Biochemist: How does an antibody grip a site made of charged helix faces, a short polar loop and only a few aromatic side chains? The target is a Cro/CI family transcriptional regulator from Acinetobacter, and the binder is an Fv, numbered sequentially along each chain.

The target sequence is: MSTSQIDEVVSYFGSQRKTATALDITQPTVNHMVSTGQVSVKSALIIQKRTNGKFKALDLCPELKNYFTELTVA

The starting Fv is: VH: QVQLVQSGAEVKKPGASVKVSCKGSGYTFTDHTIHWVRQAPGQRLEWIGEINFEFIVPKYNQKFKGRVTLTVDISASTAYMELSSLRSEDTAVYYCARMNYYGSPRLDIWGQGTLVTVSS VL: DVVMTQSPLSLPVTPGEPASISCRSSQSVVSSSGSNELNWYLQKPGQSPQLLIYGVSNRASGVPDRFSGSGSGTDFTLKISRVEAEDVGVYYCMQDRPYPSTFGQGTKVEIK

Co-folded model of the target and the binder:
Amino acid sequence: MSTSQIDEVVSYFGSQRKTATALDITQPTVNHMVSTGQVSVKSALIIQKRTNGKFKALDLCPELKNYFTELTVA
Amino acid sequence: QVQLVQSGAEVKKPGASVKVSCKGSGYTFTDHTIHWVRQAPGQRLEWIGEINFEFIVPKYNQKFKGRVTLTVDISASTAYMELSSLRSEDTAVYYCARMNYYGSPRLDIWGQGTLVTVSS
Amino acid sequence: DVVMTQSPLSLPVTPGEPASISCRSSQSVVSSSGSNELNWYLQKPGQSPQLLIYGVSNRASGVPDRFSGSGSGTDFTLKISRVEAEDVGVYYCMQDRPYPSTFGQGTKVEIK
């Protein structure tokens, strides 16, 4: 089983508790993301910001692609 | 122009500490992480650690855990690396570099390097 | 730690001829988003490292098109189609996945 992107986010911050603190969200919210593999739009954007772009919101929450018409122009 | 300027060369005795500074200019300093890499004479480049300026505790190469401290002064756009309990094998050129995560991650801007010589 | 192994370690070349440098990782350098996090740096004599290639095959700004990168997974190659005098130096591959980031031993390219 591949490591999910949210698992890597938790590893980046050190633990679920540290992740919750860094993202200014609750630990149950972090645990929900880890257990389901699903990251909300809001959480994805916060993670991108707080990691200086190391984790991309579009990678964390693929549904974001449905809201952007010009994301891929390099 | 984007650049990283490091403090000057240092000569230290074994057991001492050294603190190297890295000042960024020409970009929004807090938008990027700063990584530290060293190169001992004739050796490969070696990653020391990184520091994120938003909220994150620094990440360290386990090899240096307990001896290295990465800090930042955001108002001065300056990152610092302090290495303690110096040994002769810590003689190296120490580089800071800016990580760019737009697209694929890479160290796109490097400081000029700071030679740290540890000798008795 | 991911071990990065470069071959050859020394590469004397005649100007105008091609050069090829291999980099092999001890484990996959593919990120969770599916990209290979493999970069190439050149350290010219007396200088800081400079970025040449990132994400396997993307040339950094100002890098001539005689430099190209390829590969995936654990095997990567940097090619110089025609070596010029200014290309001398030590070439390093680097992985940024996982922690700690690691570099290859370096390949010293020099004019023979």
């Amino acid at each position: 089983m591949s490591t999910s992107q949210i698992d890597e986010v938790v590893s980046y911050f050190g633990s679920q508790r540290k992740t919750a603190t860094a993202l200014d969200i609750t630990q149950p919210t972090v645990n929900h993301m880890v257990s389901t593999g699903q990251v909300s739009v809001k959480s994805a954007l916060i993670i991108q910001k707080r990691t200086n772009g190391k984790f991309k919101a579009l990678d964390l929450c693929p549904e974001l692609k449905n809201y952007f018409t010009e994301l891929t122009v390099a | 122009q984007v650049q990283l300027v490091q403090s000057g060369a240092e000569v230290k005795k074994p057991g001492a500490s050294v603190k190297v500074s890295c000042k960024g200019s020409g970009y929004t300093f807090t938008d990027h992480t700063i990584h530290w890499v060293r190169q001992a004479p004739g050796q490969r480049l070696e990653w020391i650690g990184e520091i994120n300026f938003e909220f994150i505790v620094p990440k360290y190469n386990q090899k240096f855990k307990g001896r290295v401290t990465l800090t930042v002064d955001i108002s001065a756009s300056t990152a610092y690396m302090e290495l303690s309990s110096l040994r002769s094998e810590d003689t190296a050129v120490y580089y800071c570099a800016r990580m760019n995560y737009y697209g694929s991650p890479r160290l796109d801007i490097w400081g000029q390097g700071t030679l740290v010589t540890v000798s008795s | 730690d991911v071990v990065m192994t470069q071959s050859p370690l020394s590469l004397p070349v005649t100007p105008g001829e091609p050069a090829s440098i291999s980099c092999r990782s001890s484990q996959s350098v593919v990120s969770s988003s599916g990209s290979n996090e493999l970069n190439w740096y050149l350290q010219k004599p007396g200088q800081s490292p400079q970025l040449l290639i990132y994400g396997v095959s993307n040339r950094a700004s100002g890098v001539p098109d005689r430099f190209s990168g390829s590969g995936s997974g654990t095997d990567f190659t940097l090619k110089i189609s025609r070596v010029e005098a200014e290309d001398v130096g030590v070439y390093y591959c680097m992985q940024d996945r996982p922690y700690p980031s690691t570099f290859g031993q370096g390949t010293k390219v020099e004019i023979k």

Structural biologist: Polar groups give up water when buried, so they need well-placed partners in return. Every structure and outcome we discuss is a model's prediction, not a measurement. Each variant is compared with the incumbent, the best design up to that point.

Biochemist: Take heavy T33F with heavy N52H. The threonine, in CDR-H1, rests against target N52. The asparagine, in CDR-H2, hydrogen-bonds to target Y12, N52 and the R50 backbone.

Structural biologist: The pair ranks lower, and the model cannot place it confidently. Two rings may crowd a spot suited to small polar groups, though either substitution could be responsible.

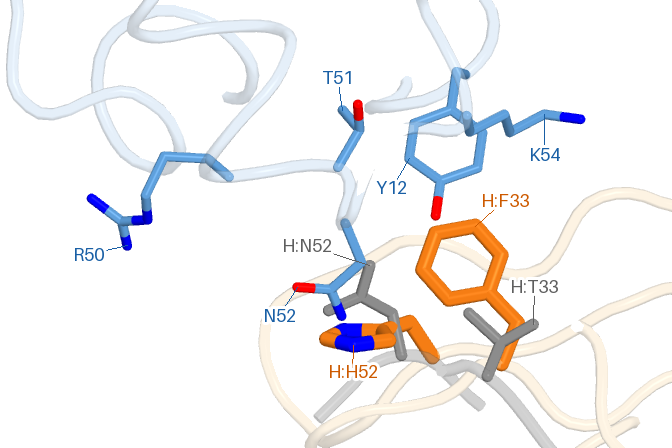
Heavy T33F and N52H near target Y12, R50 and N52, with old side chains gray, new ones orange and target residues blue. The close-ups each come from a single predicted structure, whose polar contacts are dashed; a bond that most other predictions lack is treated as absent in the text.

Biochemist: What about heavy N52Q, which keeps the amide, with light S33R, where the CDR-L1 serine touches target D59?

Structural biologist: That is a predicted loss, with no reliable pose. Glutamine's extra methylene may push the amide past its partners, but the arginine's effect cannot be separated out.

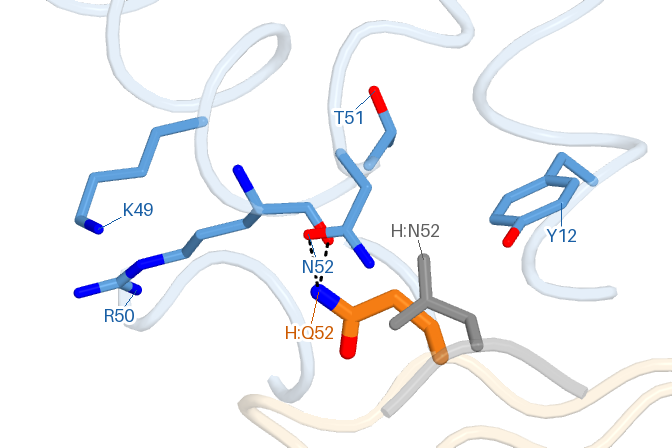
Heavy N52Q beside target Y12, R50 and N52.

Biochemist: Heavy F55, in CDR-H2, lies against target T21 and A22. What does F55V do?

Structural biologist: It ranks higher and becomes the incumbent. Valine sits against target R50, while light S32 loses its contact with target Q5. A compact hydrophobic group probably fits beside the arginine more easily than a ring does.

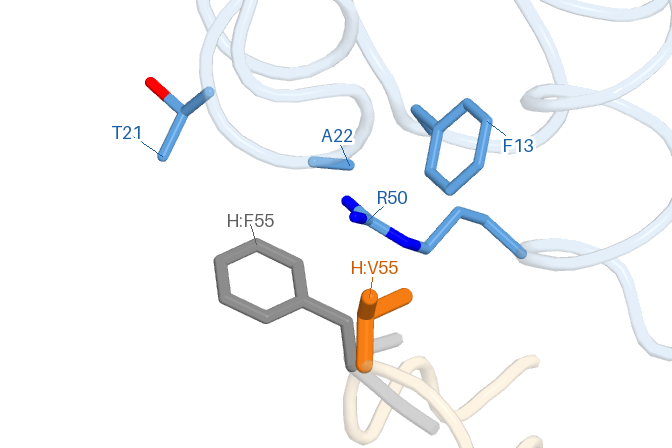
Heavy F55V among target F13, T21, A22 and R50.

Biochemist: And heavy N52E alone, replacing the amide that bonds to target Y12 and the R50 backbone?

Structural biologist: By the model, it is far less likely to bind, and no dependable pose emerges. Glutamate is longer and cannot donate a hydrogen bond to a backbone carbonyl, so it may bury a charge without a partner.

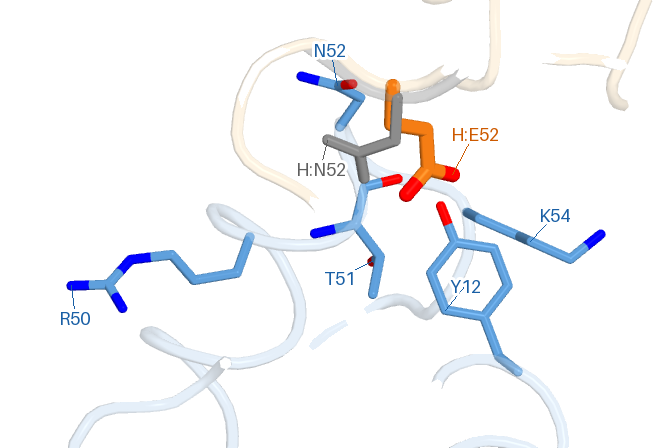
Heavy N52E laid onto the incumbent's pose, near target Y12 and R50.

Biochemist: Light Y99, in CDR-L3, lies along target K54 and hydrogen-bonds to it. How does Y99M fare?

Structural biologist: It ranks lower, with its placement uncertain. Methionine offers neither a flat ring nor a hydroxyl, and the lysine plausibly uses both.

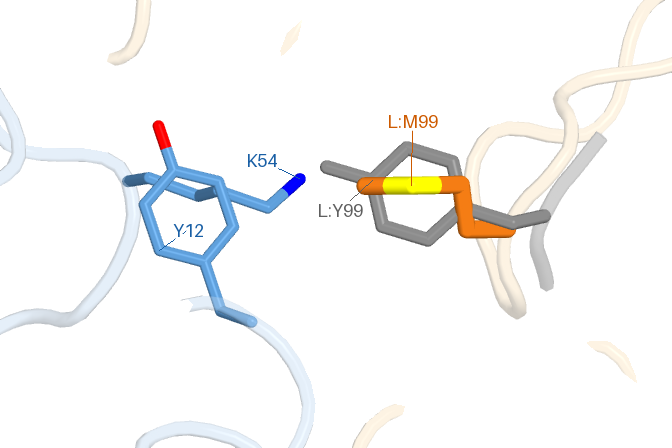
Light Y99M with target Y12 and K54.

Biochemist: Light S33K puts a positive charge where serine touches target D59. What follows?

Structural biologist: A large predicted loss. One might expect a salt bridge, but there is no trustworthy pose to show one. Since the arginine variant also falls, a long cationic side chain may not fit here.

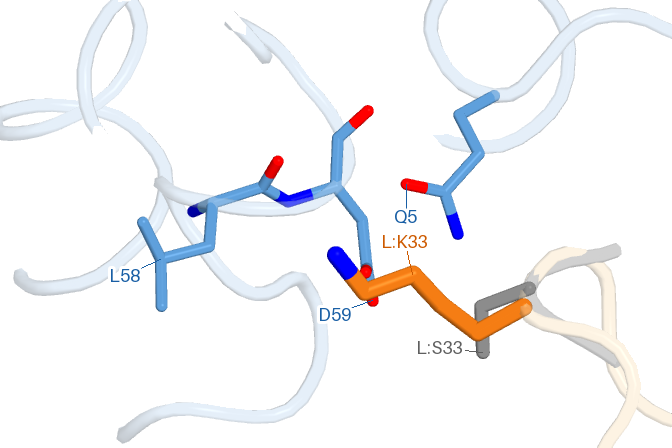
Light S33K laid onto the incumbent's pose, near target Q5, L58 and D59.

Biochemist: Consider heavy T33N with heavy E54N. The threonine contacts target N52, and the CDR-H2 glutamate leans on target K49 and R50.

Structural biologist: The ranking is about level, so the incumbent stays. Both new asparagines hydrogen-bond to target N52, and heavy N54 also bonds to the target K49 backbone while lying against R50. The new bonds may only repay the cost of shedding water.

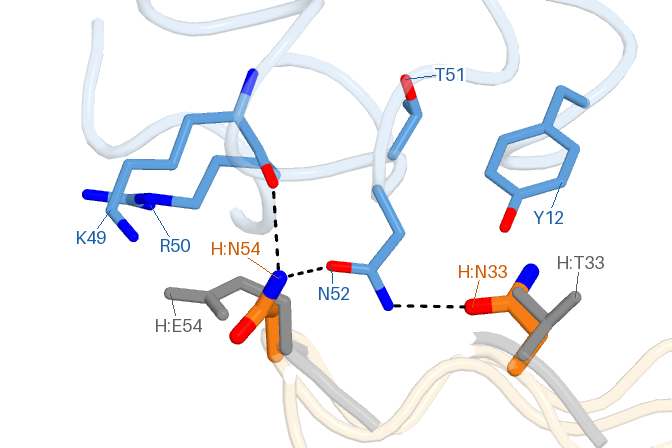
Heavy T33N and E54N around target K49, R50 and N52.

Biochemist: What of heavy F53P with heavy Y101Q? The phenylalanine grazes target N52. The CDR-H3 tyrosine covers target G53 and K54, and its backbone bonds to target K56.

Structural biologist: This variant ranks higher, and both substitutions carry forward. Glutamine keeps the tyrosine's contacts and adds target N52, which also gains a bond from the heavy T33 backbone. Proline hardly meets the target but might stiffen CDR-H2. Neither can take the credit alone.

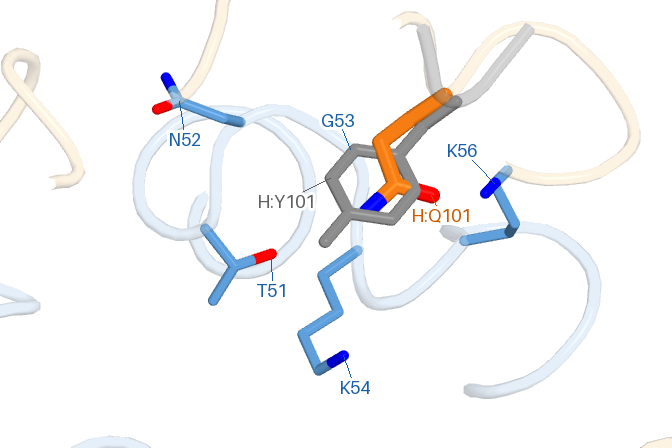
Heavy Y101Q against target N52, G53, K54 and K56.

Biochemist: Now heavy N52M with heavy K59T. The asparagine bonds to target Y12 and the R50 backbone. The CDR-H2 lysine bonds to the backbone of target S11 and Y12 and rests on Y12.

Structural biologist: They rank far lower, without a credible pose. Methionine lacks the amide and threonine lacks lysine's reach, so both polar anchors are probably lost.

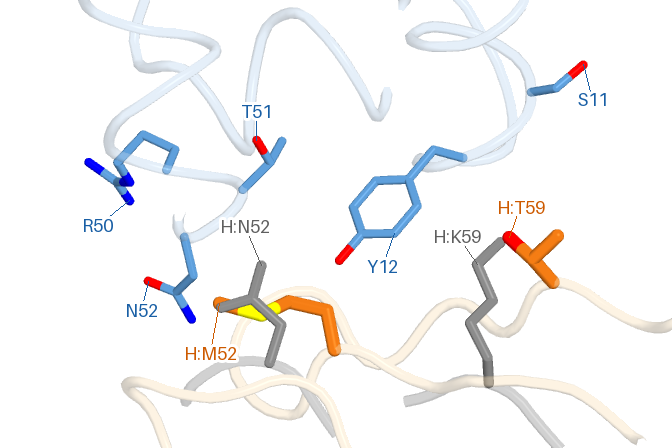
Heavy N52M and K59T near target S11, Y12 and R50.

Biochemist: In the incumbent, heavy E54 forms a salt bridge with target K49 and touches R50. What happens when E54K reverses the charge?

Structural biologist: It gives a predicted gain and takes over as incumbent. The lysine lies along target R50 and hydrogen-bonds to target N52 and the K49 backbone, while the heavy T33 backbone bond disappears. Those partners may be worth more than a salt bridge. Yet asparagine makes similar contacts in a variant that only draws level, so contacts alone do not explain the gain.

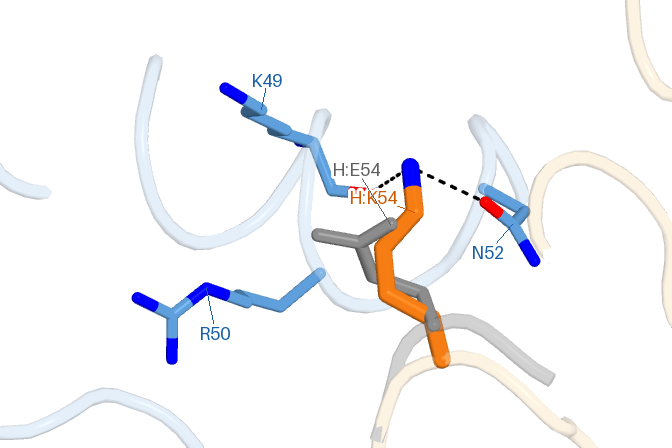
Heavy E54K beside target K49, R50 and N52.

Biochemist: How about heavy T33D with heavy Q101Y? The threonine now only brushes target N52, and the glutamine spans target N52, G53 and K54.

Structural biologist: The model finds this more likely to bind, and it becomes the incumbent. Aspartate hydrogen-bonds to target N52, while heavy N52 loses a bond to that residue. The restored tyrosine covers target G53 and K54 and keeps the backbone bond to K56. The carboxylate may be a good acceptor for the target amide, but its contribution is not isolated.

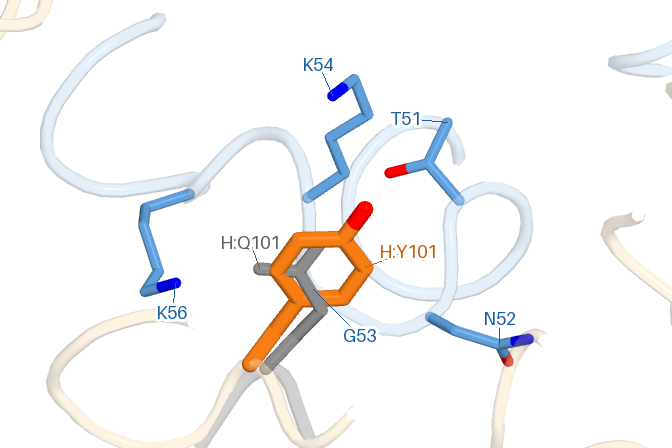
Heavy Q101Y over target N52, G53, K54 and K56.

Biochemist: Take heavy D31S with heavy K54A. The aspartate skims target N52, while the lysine engages target K49, R50 and N52.

Structural biologist: That ranks lower. Serine stays marginal and alanine scarcely reaches target R50 and N52, although heavy N52 regains its bond to target N52. Losing the lysine's contacts is the likelier cause, but the serine may contribute.

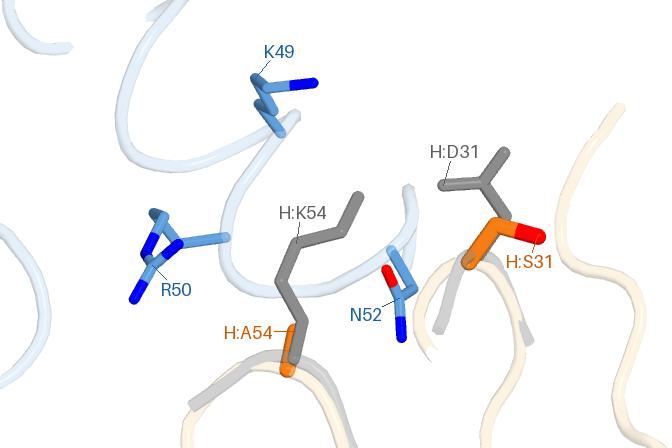
Heavy D31S and K54A near target K49, R50 and N52.

Biochemist: Light S101, in CDR-L3, has no lasting contact with the target. What does S101Y do?

Structural biologist: The rank hardly moves, and serine stays. Tyrosine does hydrogen-bond to target K54, but that lysine already has light Y99 as a partner, so another may add little.

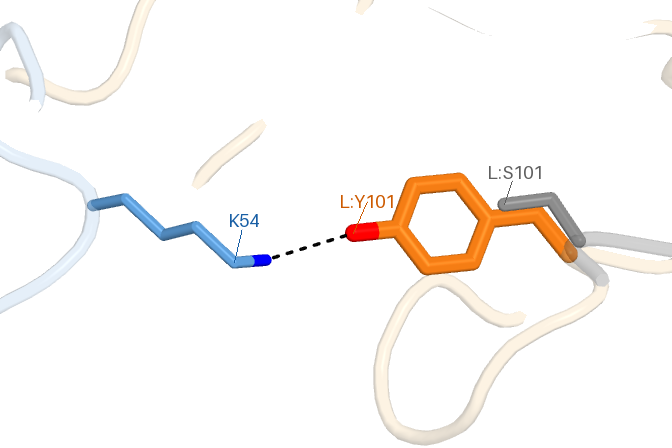
Light S101Y with target K54.

Biochemist: And heavy P53A, where the proline just grazes target N52?

Structural biologist: It is effectively a tie, so proline is kept. Alanine makes no consistent contact, and the result suggests that proline's rigidity is not essential.

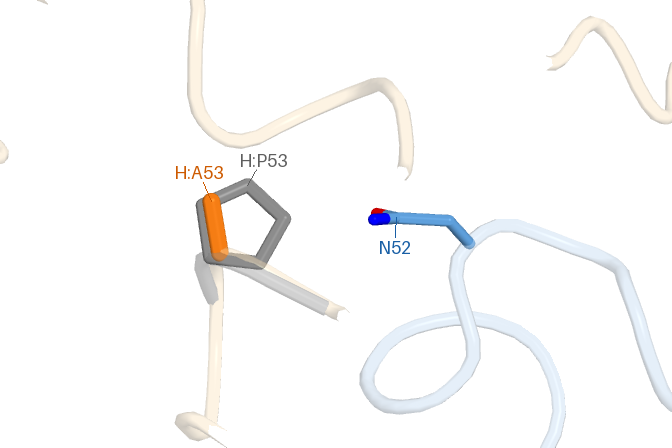
Heavy P53A near target N52.

Biochemist: Heavy E50D with heavy N52S shortens two CDR-H2 side chains. The glutamate lightly touches target Y12, and the asparagine bonds to target Y12 and the R50 backbone.

Structural biologist: The predicted loss is large, and the pose is unresolved. Serine is probably too short to bridge those partners, though the aspartate may share the blame.

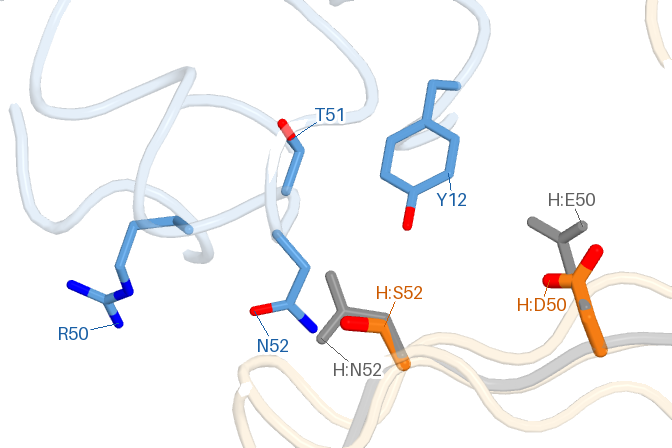
Heavy E50D and N52S laid onto the incumbent's pose, near target Y12 and R50.

Biochemist: What about light E37L, in CDR-L1, where glutamate makes no regular contact with the target?

Structural biologist: It ranks about the same and is not kept. Leucine also stays clear of the target, which probably explains why removing the charge matters little.

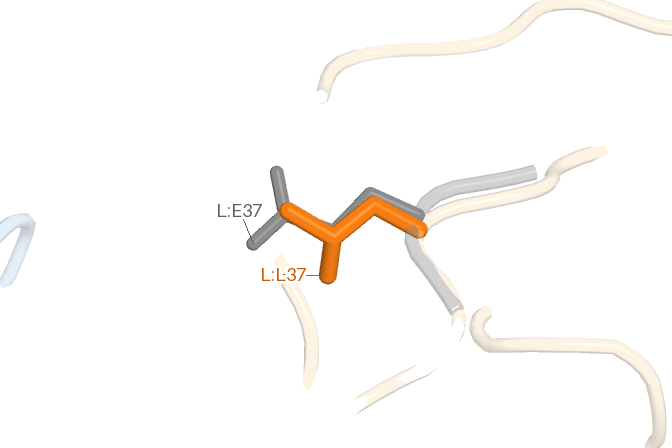
Light E37L, with no target residue close enough to draw.

Biochemist: Heavy H32, in CDR-H1, brushes target N52. How does H32Y compare?

Structural biologist: There is no clear predicted change, so the incumbent holds. Tyrosine meets target N52 just as lightly, suggesting that either ring is peripheral.

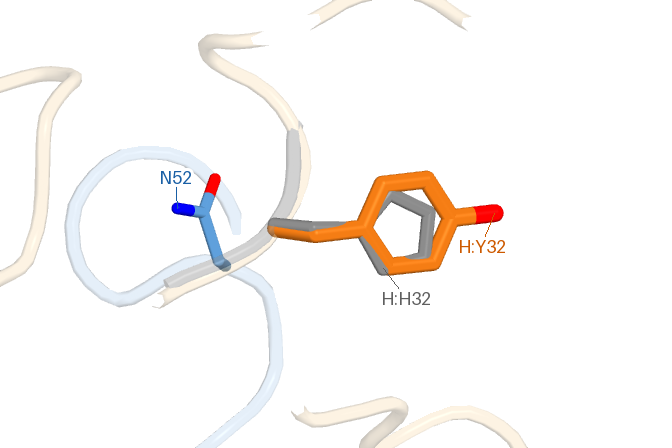
Heavy H32Y beside target N52.

Biochemist: Consider heavy N52H with heavy V57Y. The asparagine links target Y12 and the R50 backbone, and the CDR-H2 valine nestles against target Y12 and F13.

Structural biologist: By the model, this is much less likely to bind. Tyrosine bonds to the target F13 backbone and contacts F13 and K18, but histidine only skims target Y12, T51 and N52, and heavy K54 comes away from target R50. The added contacts apparently cannot replace the asparagine's bonds, although neither substitution is tested alone.

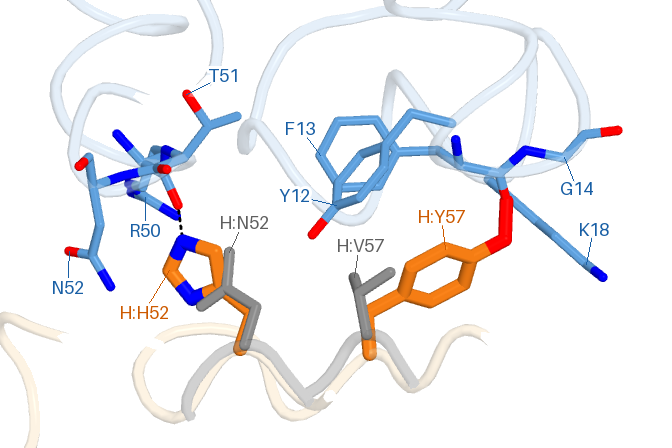
Heavy N52H and V57Y among target Y12, F13, K18, R50 and N52.

Biochemist: Which design stands highest overall?

Structural biologist: The one carrying heavy T33D, F53P, E54K and F55V, with heavy Y101 restored and the light chain unchanged. It ranks far higher than the start, and its interface is confidently predicted.

Its sequence is: VH: QVQLVQSGAEVKKPGASVKVSCKGSGYTFTDHDIHWVRQAPGQRLEWIGEINPKVIVPKYNQKFKGRVTLTVDISASTAYMELSSLRSEDTAVYYCARMNYYGSPRLDIWGQGTLVTVSS VL: DVVMTQSPLSLPVTPGEPASISCRSSQSVVSSSGSNELNWYLQKPGQSPQLLIYGVSNRASGVPDRFSGSGSGTDFTLKISRVEAEDVGVYYCMQDRPYPSTFGQGTKVEIK

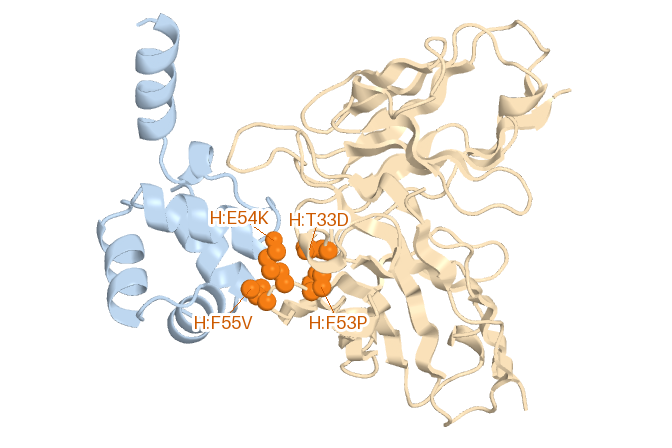
The whole final complex, target pale blue and binder pale orange, with side chains that differ from the start as orange spheres.

Biochemist: So what does this target want from a binder?

Structural biologist: The predictions favor asparagine at heavy 52, bridging target Y12 and the R50 backbone. Every variant replacing it ranks lower, though only glutamate is tested alone. They also favor surrounding target N52 with hydrogen-bond partners: the heavy T30 backbone, a short acceptor like heavy D33, and a long donor like heavy K54, which also reaches the target K49 backbone.

Small hydrophobic groups fill in nearby, with heavy V55 against target A22 and R50, and heavy V57 against target Y12 and F13. Heavy K59 holds the target S11 and Y12 backbone, while heavy Y101 covers the target loop, a role glutamine can also fill. Light Y99 bonds to target K54, light R97 pairs with target E8, and the small light S32 bonds to target Q5 and E8.

The predictions argue against replacing heavy N52 or light Y99, a bulky ring at heavy 55, and long positive side chains at light 33. Opposite charges and extra hydrogen bonds bring no automatic gain here, and the model appears to prefer side chains whose length puts a donor or acceptor right beside its partner.